The target is a HAD-IA family hydrolase from Actinomycetota.

Target sequence: MKIPRPAAILFDMDGLLVDTEPVWWLSESAYALELGFQWTKEDQHICVGGPLTRVGDHIVERARAATGQVHDRDALVETITLDVASRISDMKIDLMPGGRELLELLVSEGIPHALVSASPRHTVEAVVRSTGVTSFSTTIAGTDLSRTKPHPDPYLEAVRRLDVPIAETIILEDSPNGVIGALASGAIVYAIPHLVPVPPLPRLNFAKSLMEVRNALL

Starting minibinder: MTTQEKLEQAIEDLLFYWKEIQEEIEKSDDEEDKEELRKILEKISEELIKLVDKYHEEVKKEQ

Predicted structure:
């Protein structure tokens, strides 16, 4: 596999640059218990790879089924994401395989890159701090814009800030929602599935890892 | 709902359905059943790309 030099690379965060699902599991499990139910592998399966609104709606429904109590979806999502950020801040997080090597190559080649996440600003900041990555020209969090993934706005905003054409930009994503937004932006898209399969689609490329992307750029 | 929001919802619904069918294939021991499910996956993927193309065009109208 060979990848022509892009004008920029945009990195998804959760499941692509860093494996944050174990931290989400811990937080979701803790809050499910407070709300009267056990967080299970089936719950994880329903929620993983989807938008934060799906996570919130699912927890609200499970809590209602367990206790009859009605909870505010957005307040639950905010509480859980703050807890996830706190847990991440207390740890050193390694990048997904090949992530550090790819970022080092981009720096050495002068290829601009950004982090684009559906996660809230506080979670993005916690991840960036915990990984020690300092090379992103900009980061875009899900709370920064009025429209987030699967809308392409976050990617379009990233390339606007980098002053590069979207059609010469590579987007790296692990999830179906992110891939849809990336394809809808008009960028070159590589899926690197992590926890959920991504449907094969026209114009969608696949890689096995960030290391494979790094080696393909050489 | 706006046209873009309708497209987002339709895409999300098809992605969820695709995932459910993929999981049924993984659980099945019946090769004939799997073959029929794969045909459903192909149809879902064909519809997904049509929706993504429409979504791209709708977003381009704002630029």
């Amino acid at each position: 596999m060979k990848i022509p030099r892009p004008a920029a690379i945009l990195f998804d965060m959760d499941g692509l640059l860093v494996d944050t699902e174990p931290v989400w599991w811990l937080s979701e499990s803790a809050y499910a218990l407070e709300l009267g139910f056990q967080w299970t592998k089936e719950d994880q399966h329903i929620c993983v790879g989807g938008p934060l609104t799906r996570v919130g709606d699912h927890i609200v429904e499970r809590a209602r089924a367990a206790t009859g109590q009605v909870h505010d979806r957005d307040a639950l999502v905010e509480t859980i994401t703050l807890d996830v950020a706190s847990r991440i801040s207390d740890m050193k997080i390694d990048l997904m395989p090949g992530g550090r090597e790819l970022l080092e190559l981009l720096v050495s080649e002068g290829i601009p890159h950004a982090l684009v996440s559906a996660s809230p600003r506080h979670t993005v900041e916690a991840v960036v701090r915990s990984t020690g990555v300092t090379s992103f020209s900009t980061t875009i969090a899900g709370t920064d814009l009025s429209r987030t993934k699967p809308h392409p706005d976050p990617y379009l905003e990233a390339v606007r800030r980098l002053d590069v054409p979207i059609a010469e930009t590579i987007i790296l994503e692990d999830s179906p929602n992110g891939v849809i937004g990336a394809l809808a932006s008009g960028a070159i898209v590589y899926a690197i599935p992590h926890l959920v399969p991504v449907p094969p689609l026209p114009r969608l490329n696949f890689a096995k890892s960030l290391m494979e992307v790094r080696n393909a750029l050489l | 709902m706006t046209t873009q929001e309708k497209l987002e919802q339709a895409i999300e619904d098809l992605l969820f359905y695709w995932k459910e069918i993929q999981e049924e294939i993984e659980k099945s021991d019946d090769e004939e059943d799997k073959e029929e499910l794969r045909k459903i996956l192909e149809k879902i993927s064909e519809e997904l790309i049509k929706l993504v193309d429409k979504y791209h065009e709708e977003v381009k109208k704002e630029q």

All structures and outcomes here are a model's predictions, untested by experiment.

## Step 1: Positions 18 and 49

With the starting binder as the parent, what do W18->S in helix 1 and I49->F in helix 2 do together?

Result: The pair comes out far behind in the prediction and is dropped. In the parent, W18 lies against target P197, V198 and P199, and I49 meets target P202. The edited binder cannot be placed reliably, so its contacts are unknown. Aromatic rings suit proline-rich surfaces, making the lost tryptophan a plausible cause, but either edit could be responsible.

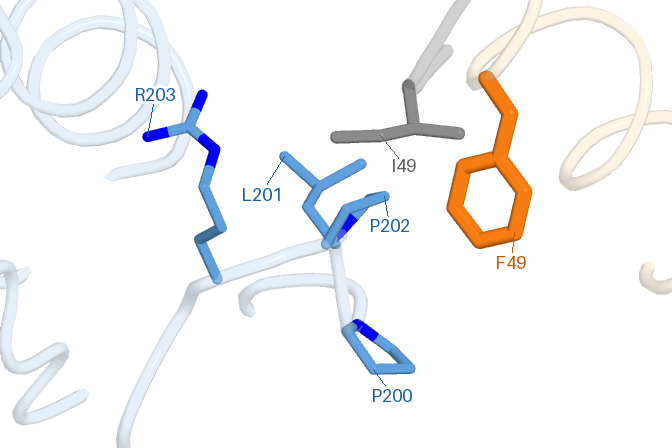
I49->F near target P200, L201, P202 and R203, with the old side chain gray, the new one orange and target residues blue. These views use one predicted model apiece and draw its polar contacts as dashes; a bond that most other predictions lack is treated as absent in the text.

## Step 2: Position 62

What happens when E62->L replaces an acid near the end of helix 2 with a hydrophobic side chain?

Result: The edit is computed to be strongly unfavorable, and the parent stays. E62 forms a salt bridge with target R147, which leucine only grazes. The missing charge pair probably explains the loss.

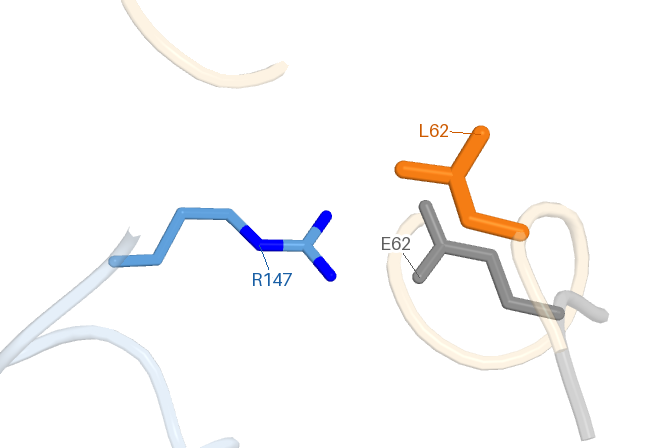
E62->L beside target R147.

## Step 3: Position 19

How does a charge reversal in helix 1, K19->E, fare?

Result: It comes out ahead in the prediction and becomes the parent. K19 rests on target H45 and hydrogen-bonds to its backbone, whereas E19 just brushes target P176. Binder E8 gains contact with target P150, while binder E23 stops packing against target H45 and binder Y55 loses its bond to the target H151 backbone. These contacts do not readily explain the gain.

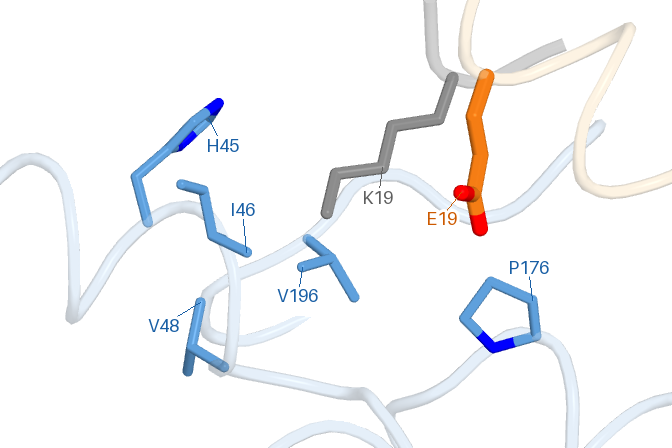
K19->E among target H45, I46, V48, P176 and V196.

## Step 4: Positions 11 and 49

With E19 in place, what follows from I11->L in helix 1 and I49->Y in helix 2?

Result: The design is much less likely to bind, by the model, and is set aside. Position 11 still meets target I180, and position 49 still meets target P202. However, binder S45 loses its hydrogen bond to the target P200 backbone, and binder V52 and V59 leave target A184 and H151, respectively. The new shapes may disturb how helix 2 sits.

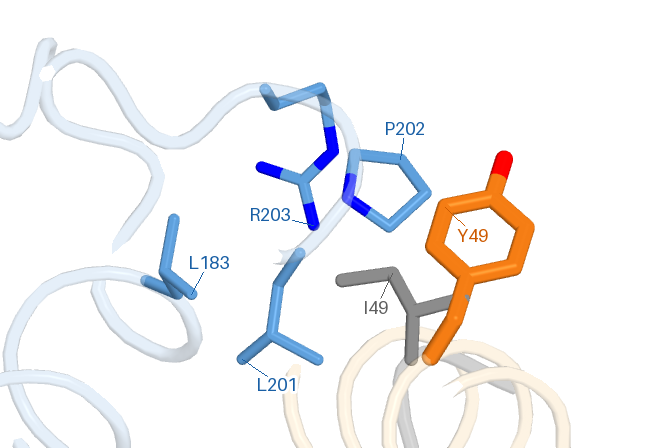
I49->Y with target L183, L201, P202 and R203.

## Step 5: Positions 48 and 56

Do two isoleucines in helix 2, L48->I and H56->I, change the picture?

Result: Together they are predicted to be harmless but no real help, so the parent is kept. Position 48 goes from packing against target L201 to skimming it. I56 preserves contact with target A184 but cannot make histidine's hydrogen bond to that backbone. Gains elsewhere, including binder E19 against target P197, may offset the losses.

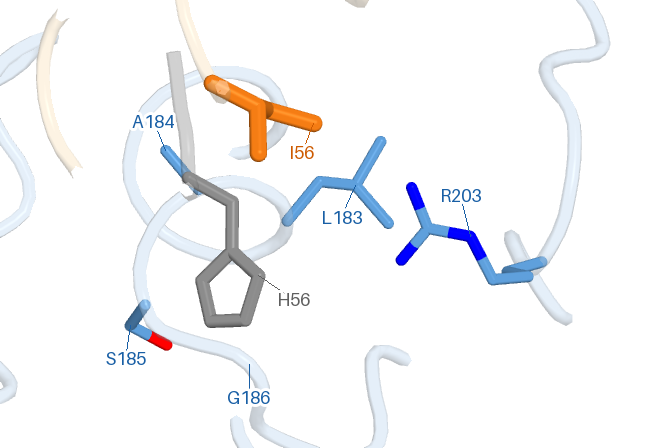
H56->I near target L183, A184, S185, G186 and R203.

## Step 6: Positions 49 and 53

What if I49->T adds a hydroxyl to helix 2 while D53->L removes a charge one turn along?

Result: This combination falls behind in the prediction and is not kept. T49 retains the contact with target P202, but L53 finds no stable partner to replace aspartate's salt bridge with target R203. That bridge is a likely part of the cost, although this step does not separate the edits.

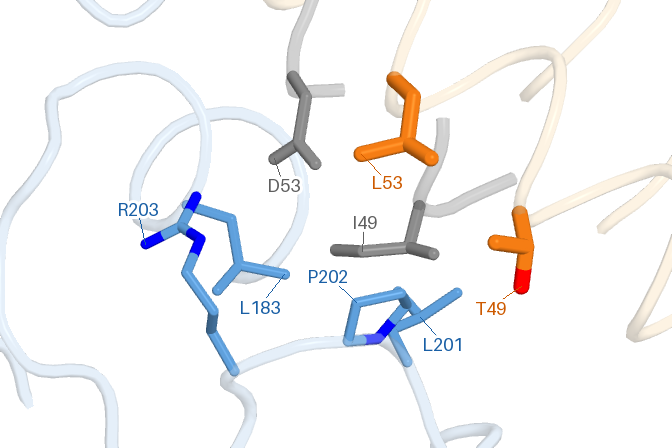
I49->T and D53->L with target L183, L201, P202 and R203.

## Step 7: Position 8

How does helix 1 take E8->N, which substitutes a shorter, neutral side chain?

Result: The edit is predicted to be very harmful, and E8 stays. Glutamate lies against P150 in a target loop, which asparagine hardly reaches, and binder V52 also loses target A184. Side-chain length may matter here, though the contact changes look small for so large an effect.

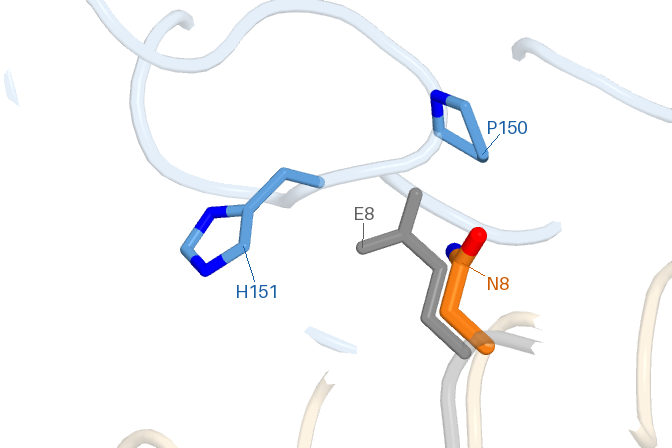
E8->N beside target P150 and H151.

## Step 8: Position 15

What does an aromatic ring midway along helix 1, L15->F, do?

Result: By the model, binding becomes far less likely, so the parent stands. Both side chains contact target P176, I180 and P199. Yet binder V52 loses target I180 and A184, and a new salt bridge between binder E12 and target R54 does not compensate. The ring may be too bulky to let both helices settle around target I180.

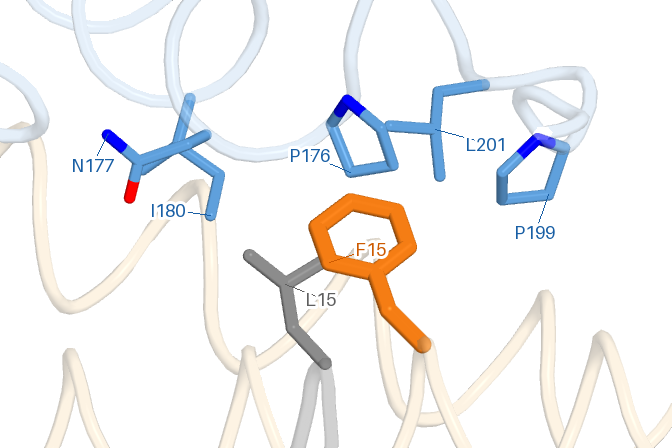
L15->F among target P176, N177, I180, P199 and L201.

## Step 9: Positions 4 and 49

Where does Q4->H, early in helix 1, lead when paired with I49->W in helix 2?

Result: The pair is computed to be highly unfavorable and is discarded. Q4 hydrogen-bonds to target R147 and H151, while H4 only brushes them. W49 spreads beyond target P202 to L201 and R203, but binder D53 loses its salt bridge to that arginine. A larger side chain can thus touch more of the target while possibly displacing a useful neighbor.

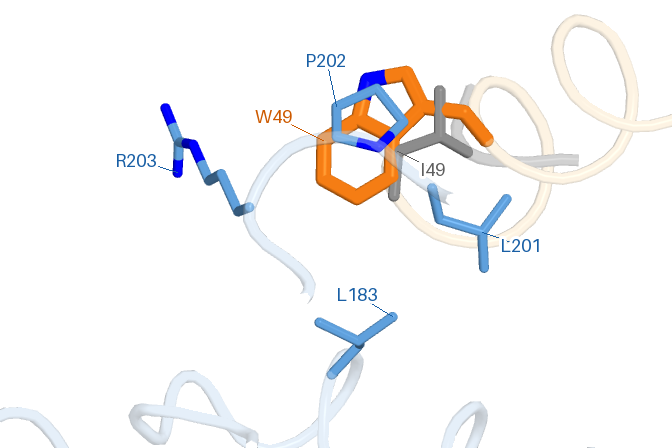
I49->W with target L183, L201, P202 and R203.

## Step 10: Position 45

What comes of S45->Y, which keeps a hydroxyl in helix 2 but mounts it on a ring?

Result: The design comes out behind in the prediction, leaving the parent unchanged. Tyrosine keeps the hydrogen bond to the target P200 backbone and adds packing against target P199 and P200. Meanwhile, binder I11 and L48 lose target I180 and L201, respectively. The ring may make its contacts at the expense of existing hydrophobic ones.

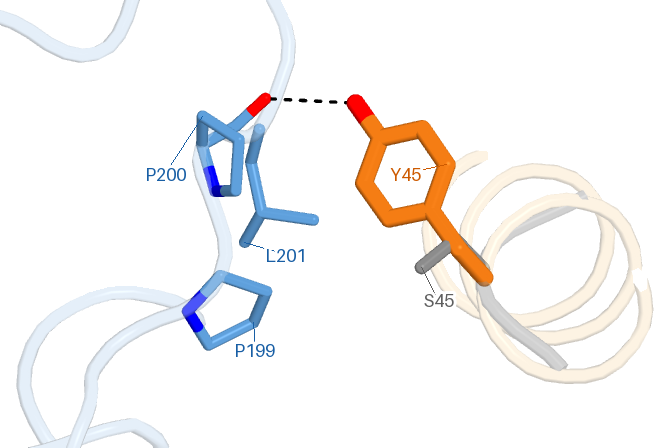
S45->Y near target P199, P200 and L201, with the old binder overlaid on the new pose.

## Step 11: Position 53

Does it matter if D53->E lengthens this helix 2 acid by one carbon?

Result: The edit is predicted to be severely harmful, and D53 is retained. The salt bridge with target R203 disappears, leaving glutamate in faint contact with target P202. Binder S45 also loses its bond to target P200, and binder V52 leaves target L183. Since the charge is unchanged, the bridge seems to depend on aspartate's geometry.

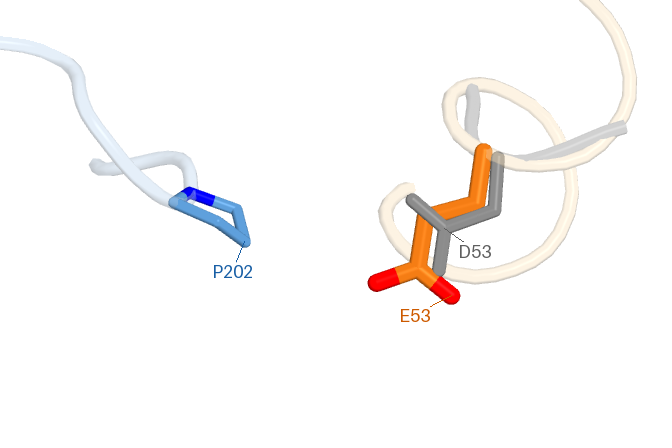
D53->E near target P202, with the old binder overlaid on the new pose.

## Step 12: Positions 8 and 15

How do E8->Y and L15->I work out together in helix 1?

Result: They trail the parent by a wide margin in the prediction, and neither is kept. Y8 maintains contact with target P150, adds target I180 and hydrogen-bonds to target N177. I15 keeps target P176 but loses leucine's contacts with target I180 and P199. Isoleucine branches closer to the backbone and may fill this site poorly, though tyrosine could also contribute.

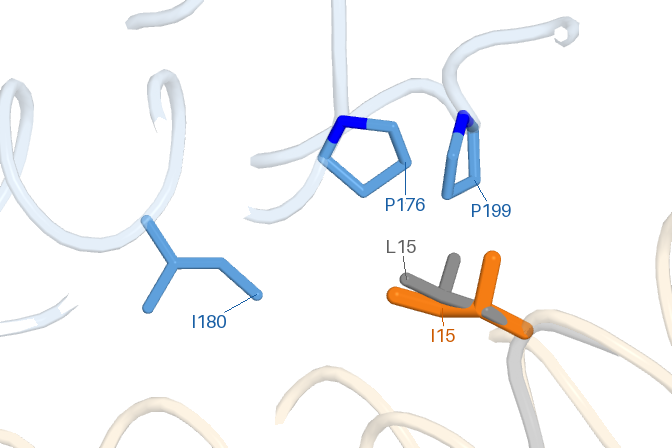
L15->I near target P176, I180 and P199, with the old binder overlaid on the new pose.

## Step 13: Positions 19 and 55

What happens when E19->R returns a positive charge to helix 1 and Y55->L removes a ring from helix 2?

Result: The design is more likely to bind, by the model, and becomes the parent. Where E19 only grazes target P176, R19 hydrogen-bonds to target H45 and the backbones of target H45 and V48, and rests on target V196. Its long reach and multiple donors may outweigh the nearby positive charge of target R54.

L55 keeps tyrosine's contacts with target P152 and A184 but gives up target H151, which binder E8 now meets. Neither edit can be credited alone.

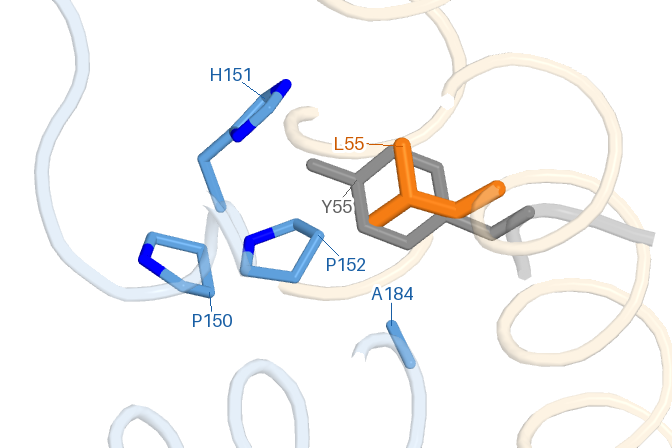
Y55->L among target P150, H151, P152 and A184.

## Step 14: Positions 8 and 18

With R19 and L55 carried forward, what is the effect of shrinking two helix 1 side chains through E8->A and W18->V?

Result: The change is computed to be very unfavorable and is dropped. A8 keeps target H151 but loses P150, while V18 keeps target P199 but loses P197 and V198. Binder L15 also parts from target P199. The smaller side chains probably cover too little of these two loops.

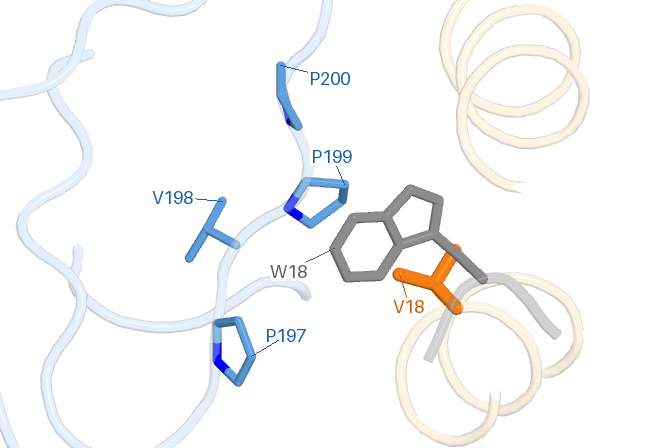
W18->V beside target P197, V198, P199 and P200.

## Step 15: Position 62

What does shortening the acid at the end of helix 2, E62->D, do?

Result: It comes out about level in the prediction, and the parent stays. The salt bridge with target R147 gives way to a glancing contact. Leucine also loses this bridge in step 2, at far greater cost, so a negative or polar group here may matter more than the bridge itself.

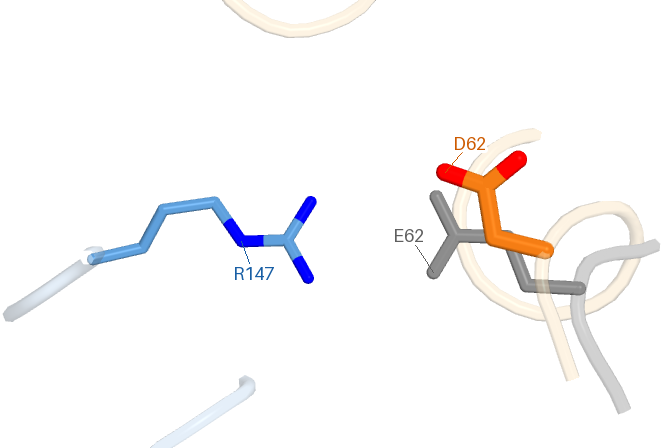
E62->D beside target R147.

## Step 16: Position 19

How does R19->H, placing a compact, mostly neutral ring in helix 1, compare?

Result: The edit is predicted to be roughly neutral and is not adopted. Histidine gives up arginine's bonds to target H45 and V48 but keeps target V196, adds packing against target P176 and P197, and hydrogen-bonds to the latter's backbone. Binder L15 loses target I180. The new contacts, along with relief from the like charge of target R54, may balance the losses.

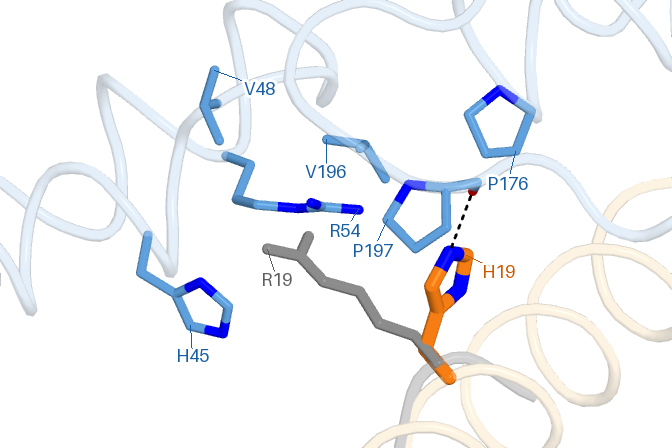
R19->H among target H45, V48, R54, P176, V196 and P197.

## What this target wants

The best design comes from step 13 and is ahead of the starting binder in the prediction. Its net edits are K19->R and Y55->L, and its interface is modelled with confidence.

Final sequence: MTTQEKLEQAIEDLLFYWREIQEEIEKSDDEEDKEELRKILEKISEELIKLVDKLHEEVKKEQ

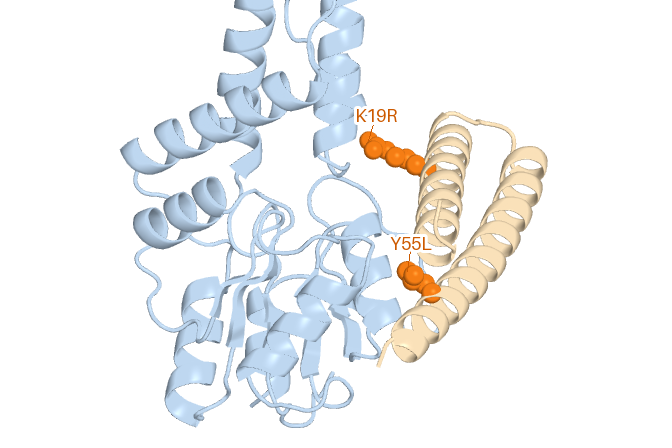
The final complex, with the target pale blue, the binder pale orange and side chains that differ from the start as orange spheres.

The predictions favor a closely fitted hydrophobic center. Binder I11, L15 and V52 gather around target I180, the broad ring of binder W18 covers target P197 to P199, and binder L48 and I49 meet target L201 and P202. Leucine suffices at binder position 55, against target P152 and A184.

Around that center, they favor aspartate at binder position 53 for target R203, either acid at 62 near target R147, and glutamate at 8 along target P150. Binder Q4 supplies hydrogen bonds to target R147 and H151, while arginine and histidine serve about equally at binder position 19.

The model disfavors aromatic bulk at binder positions 15 and 45, asparagine at 8, a longer acid at 53 and leucine at 62. Designs that shrink W18 or put a ring at 49 also fall far behind, though always with a second edit present. Added contacts are a poor guide when existing packing is lost along the way.